# A nanobody interface with Globicatella glutaredoxin

The target was glutaredoxin from Globicatella, a member of a family of small thiol-disulfide exchange proteins. The modelled site spanned helices and loops, mixing hydrophobic side chains with polar and acidic ones.

Target sequence: MSVYKLYYDSKDAVSQKFIDELEAQGVEYEKVDVSESEANRQEFEAFKARRMEFEPFKQWGQSGLPAVLLPNNRIIFELIDLNGTSCSLTPRD

Starting nanobody (VHH) sequence: QLQLVESGGGLVQAGGSMRLSCAASRNIINMDFGWHRQAPGKQRELVAKIVNGGIEYADSVKGRFTISRDNTKNTVYLQMNSLKVEDTAVYYCAAMRDYSPSEYWGQGTQVTVSS

Predicted starting complex, target first:
């Protein structure tokens, strides 16, 4: 079963809003905090390098964090778009 | 919904100066900005950008152009000095909100530099 994956930087205040939303939806997700370890940082950078959705962030020198990878391979960057995905998964109790 | 409206373009003699303005319809504090230009038949090119407190210029305009922002007026400026005929183009204001892959573009303002 595929789960959501949240790439984020725990030092960035916006990350907490994404965590709060995922918790409110009750979906199962994995956390990848790029500040927690170099391995997490490298996982994100490899993901960013292979996904074209990050191109605007690269052009403007932005990190592209937070980013939510959905089970259907779609990437969500904005909180409002994450709110709109609650219908695609069964809520957790 | 962010809207950007450029103004200040027009005709100017080589060696002259001109200031472009980019008025944003919303608060601009959490936004990065850039000026691009496009001459007829050419690709649009970056002129200047102000991102996360840093400023970058294209080599062709360094020392002649200055980008700045006034957050109280929700406006970004491009001061263009020592203008050359090759600066003739449509100038576009562009913006990108922090934490968003969406880019916003104005309609452009024509700058024509005569010899």
């Amino acid at each position: 079963m595929s789960v959501y994956k949240l790439y984020y930087d725990s030092k960035d205040a916006v990350s907490q809003k994404f965590i709060d939303e995922l918790e409110a939806q009750g979906v199962e997700y994995e956390k990848v905090d790029v500040s927690e370890s170099e391995a997490n940082r490298q996982e994100f950078e490899a993901f960013k390098a292979r996904r074209m959705e990050f191109e605007p962030f690269k052009q403007w020198g932005q990190s592209g964090l937070p980013a939510v990878l959905l089970p259907n391979n779609r990437i969500i960057f904005e909180l409002i778009d994450l709110n709109g995905t609650s219908c695609s998964l069964t809520p957790r109790d | 919904q962010l809207q950007l409206v450029e103004s200040g373009g027009g005709l100017v003699q080589a060696g002259g100066s001109m200031r472009l303005s980019c008025a944003a319809s919303r608060n601009i504090i959490n936004m990065d900005f850039g000026w691009h230009r496009q001459a007829p038949g050419k690709q649009r090119e970056l002129v200047a950008k102000i991102v996360n407190g840093g400023i970058e210029y294209a080599d062709s305009v360094k020392g002649r152009f200055t980008i700045s922002r006034d957050n109280t007026k929700n406006t970004v400026y491009l001061q263009m000095n020592s203008l050359k005929v090759e600066d003739t183009a449509v100038y576009y204001c562009a913006a990108m909100r922090d934490y968003s892959p969406s880019e916003y573009w104005g309609q452009g303002t024509q700058v024509t530099v005569s010899s």

Numbering is sequential along each chain and follows no antibody scheme. All structures and changes in binding described here were computed, and none was checked by experiment.

In the starting model, binder Asp32, Val51, Ala94 and Met96 surrounded target Trp60, to which binder Glu103 made a hydrogen bond. The binder's third variable loop, CDR3, also reached target Val14, Pro56, Phe57, Gln62, Phe77 and Glu78. Each variant was made from the best design so far.

## The surroundings of target Trp60 and Gln62

M96F+S102A changed two CDR3 residues. Met96 had rested against target Pro56, Phe57, Trp60 and Gln62, while Ser102 had only grazed target Glu78. The variant was predicted to bind worse, and the starting design stayed. No reliable bound arrangement emerged. A rigid ring may have fitted less easily than flexible methionine, although the two replacements could not be judged separately.

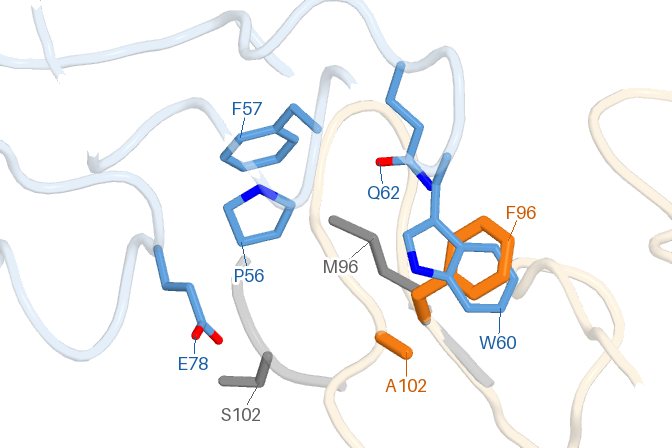
M96F+S102A overlaid on the earlier pose near target Pro56, Phe57, Trp60, Gln62 and Glu78, with old side chains gray, new ones orange and target residues blue. Only one of the repeated predictions is pictured each time, with dashes for its possible hydrogen bonds; the text counts only contacts that most of the models share.

N52T altered a CDR2 residue that had no persistent contact with the target. The modelled interface improved, and this became the best design so far. Thr52 made no lasting contact either, but the backbone of binder Tyr99 gained a hydrogen bond to target Gln62, while binder Pro101 lost its packing against target Glu78. The benefit may have been indirect, as these contacts did not clearly explain it.

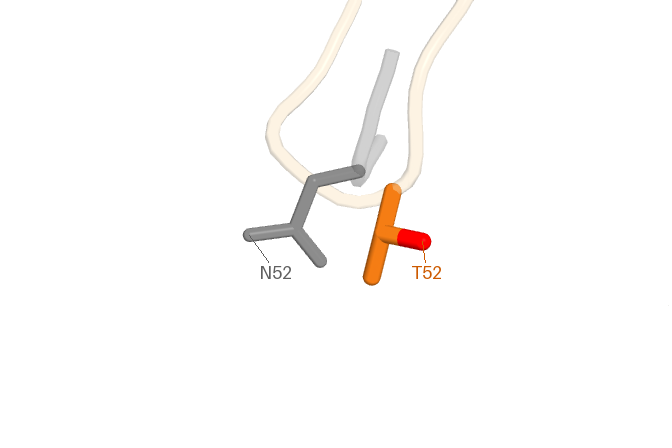
N52T, with no target residue near enough to be drawn.

D32N+D98N+Y99A spanned CDR1 and CDR3. Asp32 had lain against target Trp60 and hydrogen-bonded to target Gln62, which Asp98 brushed, and the Tyr99 side chain had met target Val14. The predicted effect was strongly negative, with no dependable placement on the target. Losing the aromatic ring was one plausible cause, but two negative charges disappeared as well.

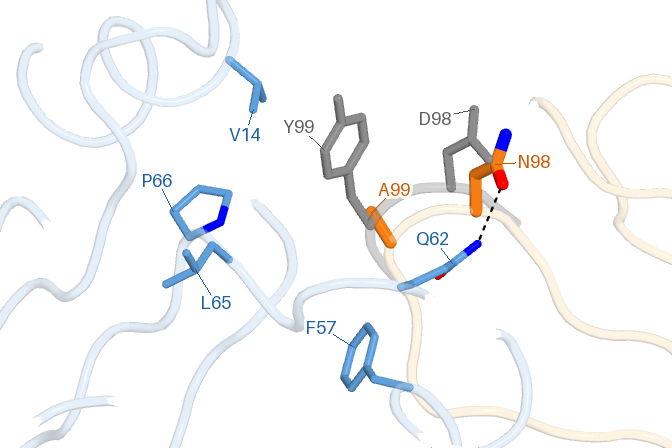
Y99A and D98N beside target Val14, Phe57, Gln62, Leu65 and Pro66.

## CDR3 and the surface from target Glu78 to Val14

In D98N+S100H, the light contact of Asp98 with target Gln62 was again involved, along with Ser100, which had nestled against target Glu78 and hydrogen-bonded to it. This was a far poorer predicted binder, and its contacts could not be assigned. Histidine may have been too large to reproduce the close approach of the serine hydroxyl.

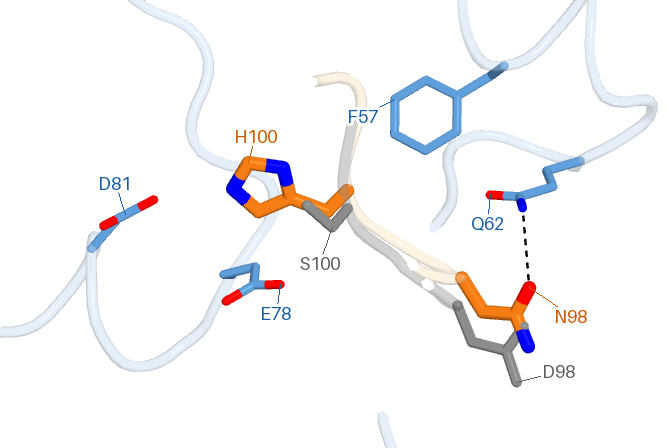
D98N+S100H with target Phe57, Gln62, Glu78 and Asp81.

D32N+G34S+S100W replaced Asp32, beside target Trp60 and Gln62, Gly34, at the fringe of that tryptophan, and Ser100, the partner of target Glu78. The modelled interface deteriorated sharply. No trustworthy complex was obtained, perhaps because positions 34 and 100 had little room for added atoms.

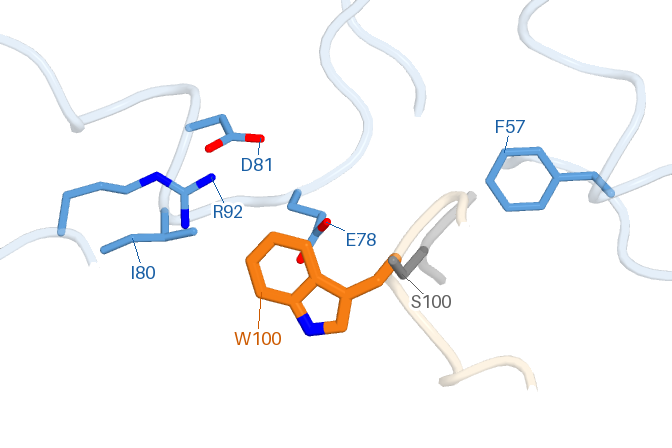
S100W superimposed on the earlier pose, among target Phe57, Glu78, Ile80, Asp81 and Arg92.

V51E+A94D+R97T involved both CDR2 and CDR3. In the best design so far, Val51 skimmed target Trp60, Ala94 packed against it, and Arg97 formed a salt bridge with target Glu78. Predicted binding was much worse, and the binder's position became uncertain. Burying carboxylates beside a tryptophan costs them their hydration, and threonine cannot form a salt bridge, so either change in chemistry could have contributed.

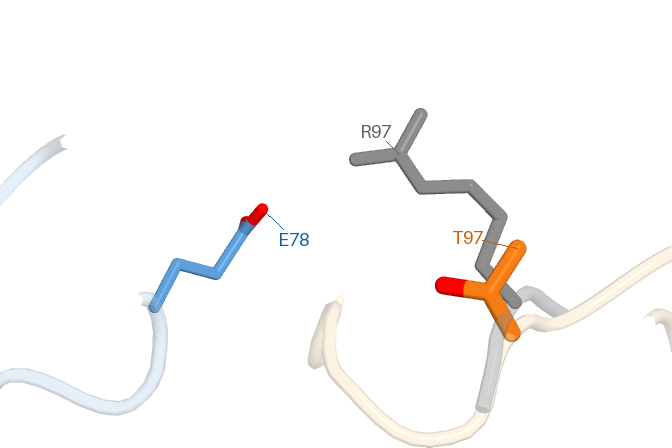
R97T laid over the earlier pose, next to target Glu78.

M96Y changed only the CDR3 methionine lying among target Pro56, Phe57, Trp60 and Gln62. The result was a much poorer predicted binder with no credible docking geometry. Together with the earlier phenylalanine variant, this suggested that the space between those target residues did not suit an aromatic ring.

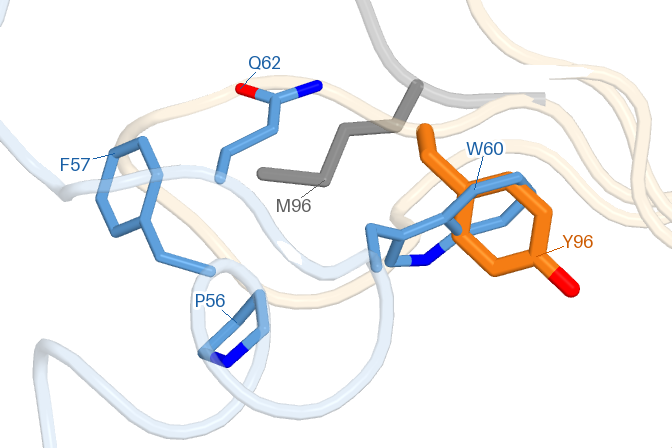
M96Y overlaid on the earlier pose, with target Pro56, Phe57, Trp60 and Gln62.

Y99R+S102E introduced opposite charges into CDR3. Tyr99 had touched target Val14 and bonded through its backbone to target Gln62, while Ser102 had scarcely reached target Glu78. Predicted binding was essentially unchanged, and the variant was not carried forward. Arg99 kept both contacts and added a salt bridge to target Asp12 and a hydrogen bond to the backbone of target Leu65. Glu102 had no stable partner. The cost of stripping water from charged groups may have offset the new interactions.

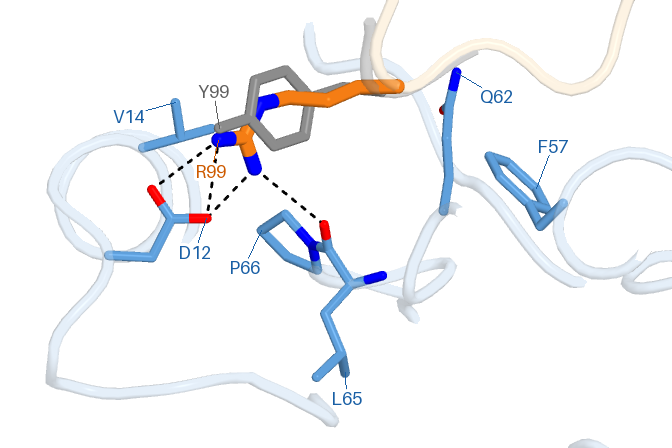
Y99R with target Asp12, Val14, Phe57, Gln62, Leu65 and Pro66.

R97F exchanged the CDR3 arginine paired with target Glu78 for an uncharged ring. This replacement alone had a large negative predicted effect and left the binding mode unresolved. A likely reading was that a positive charge was needed opposite the glutamate, although the shape of the ring could also have interfered.

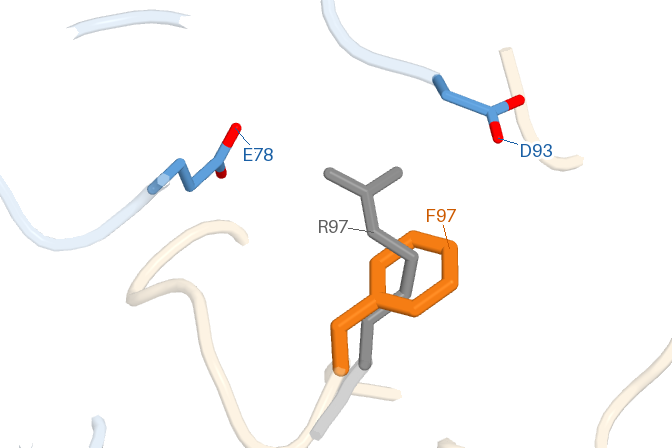
R97F near target Glu78 and Asp93.

## The three loops at target Trp60

D32N+M96L changed two residues that had each contacted target Trp60 and Gln62, with Met96 also reaching target Pro56 and Phe57. The variant was predicted to bind better and became the best design so far. Asn32 and Leu96 each retained only the packing against target Trp60, and the backbone of binder Tyr99 lost its bond to target Gln62. The contacts therefore did not explain the gain. A neutral amide may have been easier to bury, or leucine may have given up less flexibility than methionine. D32N had also appeared in two far poorer predicted binders, a reminder that a combination says little about any one member.

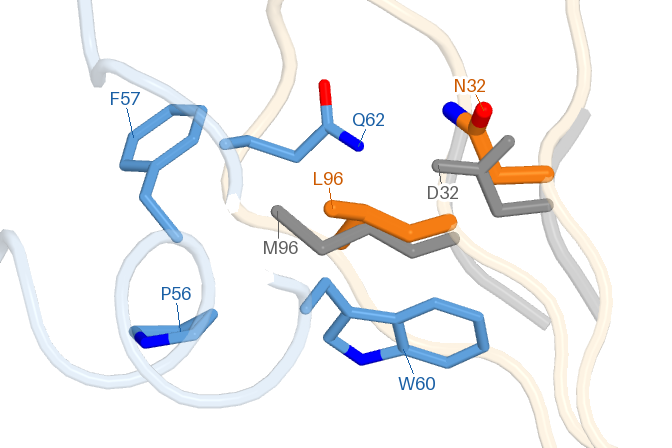
D32N+M96L beside target Pro56, Phe57, Trp60 and Gln62.

N32Y+K49R+S100R placed a larger side chain in each loop. Asn32 had leaned on target Trp60, Lys49 had lightly touched target Gln59 and Trp60, and Ser100 had bonded to target Glu78. The modelled interface deteriorated greatly, leaving no reliable contacts to inspect. Crowding may have outweighed any attraction between Arg100 and the target glutamate.

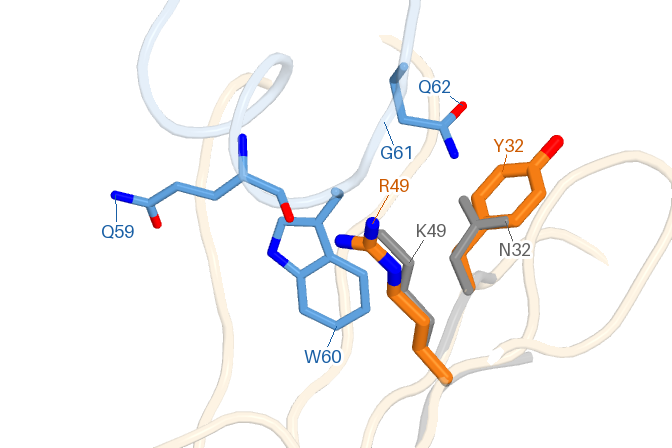
N32Y and K49R superimposed on the earlier pose, with target Gln59, Trp60, Gly61 and Gln62.

With V51Y+S100A, the replaced residues were Val51, in marginal contact with target Trp60 and Gln62, and Ser100, hydrogen-bonded to target Glu78. This variant was predicted to bind far worse and could not be placed with confidence. Alanine is small but has no hydroxyl, so the missing bond may have mattered, as may the bulk at position 51.

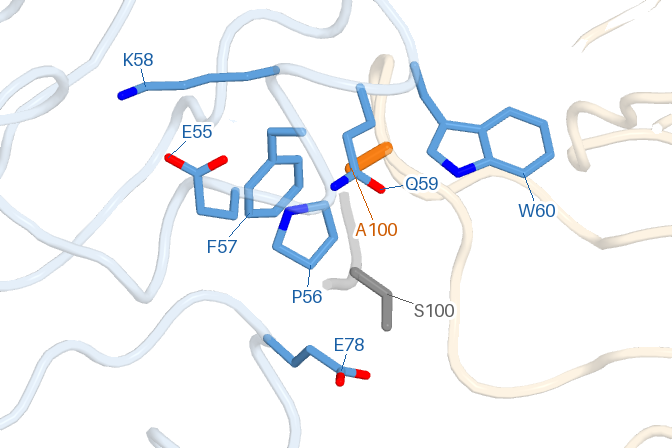
S100A laid over the earlier pose, with target Glu55 through Trp60 and Glu78.

F33M+V51T+R97K involved all three loops. Phe33 had grazed target Trp60, Val51 had brushed target Trp60 and Gln62, and Arg97 had held the salt bridge to target Glu78. The predicted effect was positive, and all three replacements were carried forward. Met33 and Thr51 remained peripheral, while Lys97 kept the salt bridge and also packed against the glutamate. Elsewhere in the binder, Lys49 settled against target Trp60, Thr52 gained a hydrogen bond to target Gln62, and Tyr99 lost packing with target Pro66. Keeping the charge while adjusting side-chain shapes may have helped the loops settle, but no single replacement could be credited.

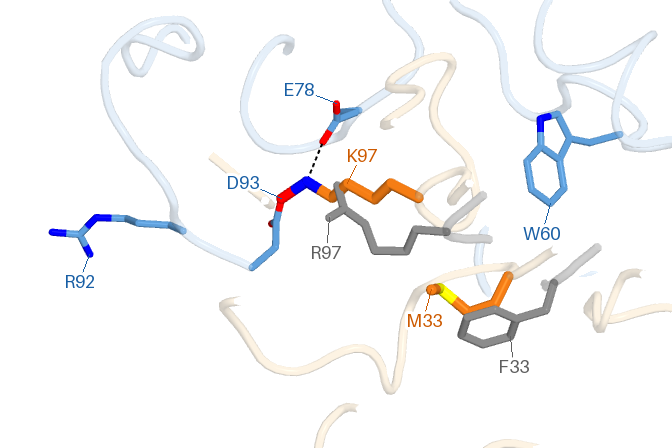
R97K and F33M with target Trp60, Glu78, Arg92 and Asp93.

## The hydrophobic contacts at target Val14, Phe57 and Trp60

T51H+Y99E+P101L replaced Thr51, at the edge of target Trp60 and Gln62, Tyr99, on target Val14, and Pro101, against target Pro56, Phe57 and Phe77. A far poorer predicted binder resulted, without a well-defined complex. Glutamate would be an awkward partner for valine, and removing proline could have loosened CDR3, though the histidine may also have contributed.

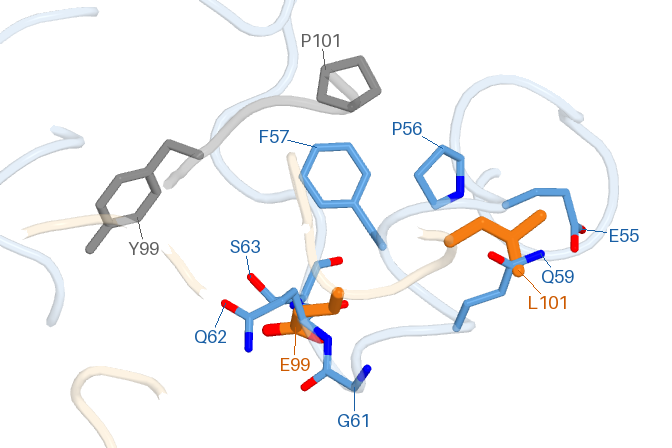
Y99E and P101L overlaid on the earlier pose, near target residues including Pro56, Phe57 and Gln62.

Y99F+S100G removed hydroxyl groups from adjacent CDR3 residues, Tyr99 on target Val14 and Ser100 at target Glu78. The effect on predicted binding was strongly negative, and no convincing orientation was found. Glycine offers no side-chain hydrogen bond and makes a loop more flexible, which could explain the result, but a role for the tyrosine hydroxyl remained possible.

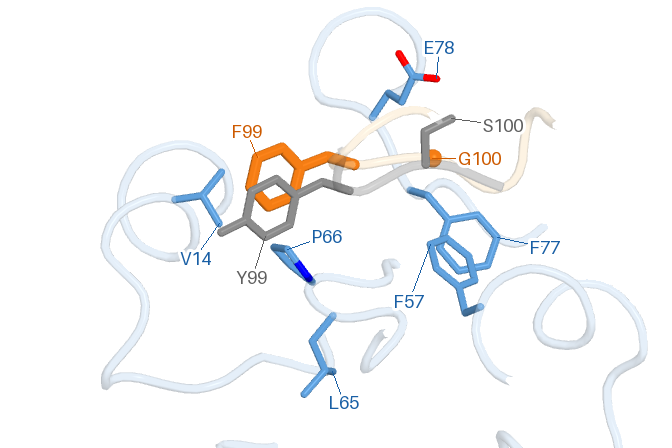
Y99F+S100G with target Val14, Phe57, Leu65, Pro66, Phe77 and Glu78.

Y99L put a branched aliphatic side chain in place of the ring that had touched target Val14. The modelled interface deteriorated severely. Leu99 still contacted that valine, while binder Thr52 lost its hydrogen bond to target Gln62. Hydrophobic contact alone seemed insufficient. Tyrosine and the previously tolerated arginine both reach farther and end in polar groups, which may have suited this position.

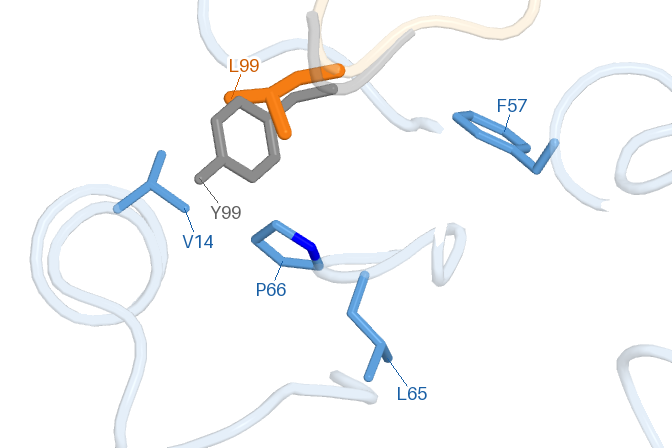
Y99L beside target Val14, Phe57, Leu65 and Pro66.

R26Y+A94E changed Arg26 in CDR1, which had no consistent target partner, and Ala94 in CDR3, which had sat against target Trp60. The variant was predicted to bind much worse, and its bound geometry was uncertain. As with the earlier aspartate at position 94, a larger, charged group beside the tryptophan was a likely cause, though neither acid was tested alone.

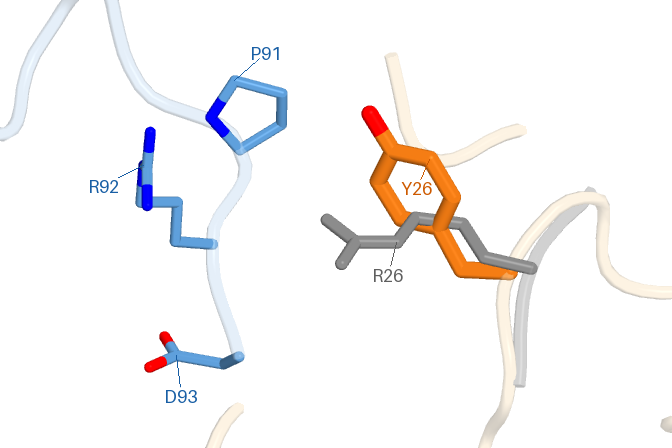
R26Y superimposed on the earlier pose, near target Pro91, Arg92 and Asp93.

In G34V+P101M, the CDR1 glycine had only just reached target Trp60, and the CDR3 proline had rested on target Pro56, Phe57 and Phe77. This was a far poorer predicted binder, for which no dependable complex emerged. Glycine and proline both have unusual backbone preferences, so either replacement may have distorted the binding surface.

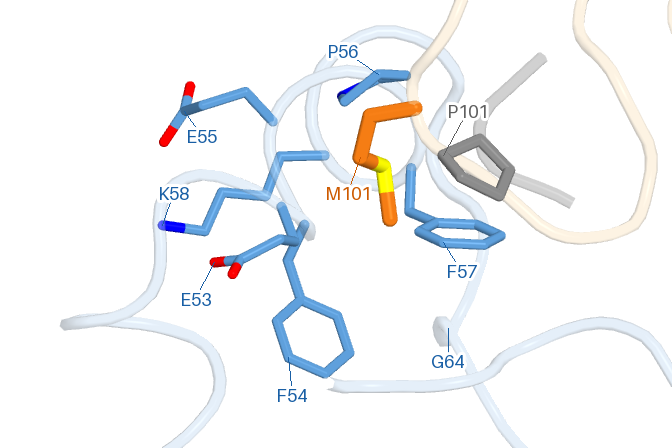
P101M laid over the earlier pose, with target Glu53 through Lys58 and Gly64.

## The whole interface

The best design overall came from F33M+V51T+R97K, added to N52T and D32N+M96L. It was predicted to bind far better than the starting nanobody, although confidence in its modelled interface was only moderate.

Final sequence: QLQLVESGGGLVQAGGSMRLSCAASRNIINMNMGWHRQAPGKQRELVAKITTGGIEYADSVKGRFTISRDNTKNTVYLQMNSLKVEDTAVYYCAALKDYSPSEYWGQGTQVTVSS

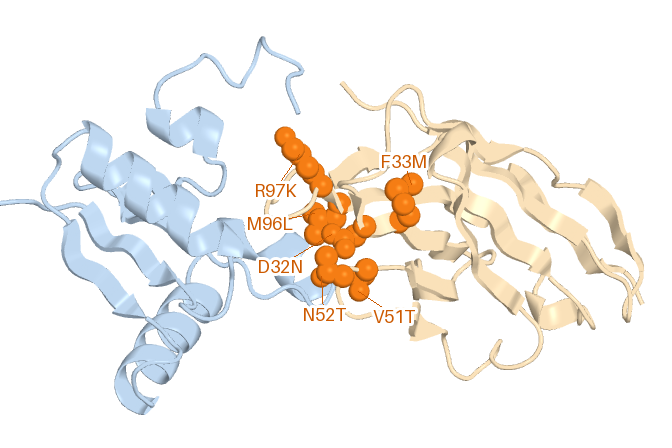
The whole final complex, with the target pale blue, the binder pale orange and side chains that differ from the start as orange spheres.

The predictions favored a binder that enclosed target Trp60 with Asn32, Lys49, a small Ala94 and an aliphatic Leu96, while Glu103 supplied a hydrogen bond. Target Glu78 was best matched by a positive side chain at binder position 97 and a small hydroxyl-bearing serine at 100. Binder Pro101 covered target Pro56, Phe57 and Phe77, and binder Thr52 bonded to target Gln62. Target Val14 appeared to suit a long side chain with a polar tip at binder position 99.

The clearest things to avoid, each predicted to weaken binding on its own, were tyrosine at binder position 96, phenylalanine at 97 and leucine at 99. With less certainty, because they came in combinations, the predictions also disfavored acids at 94, large side chains at 32 or 51, and replacement of binder Gly34, Ser100 or Pro101.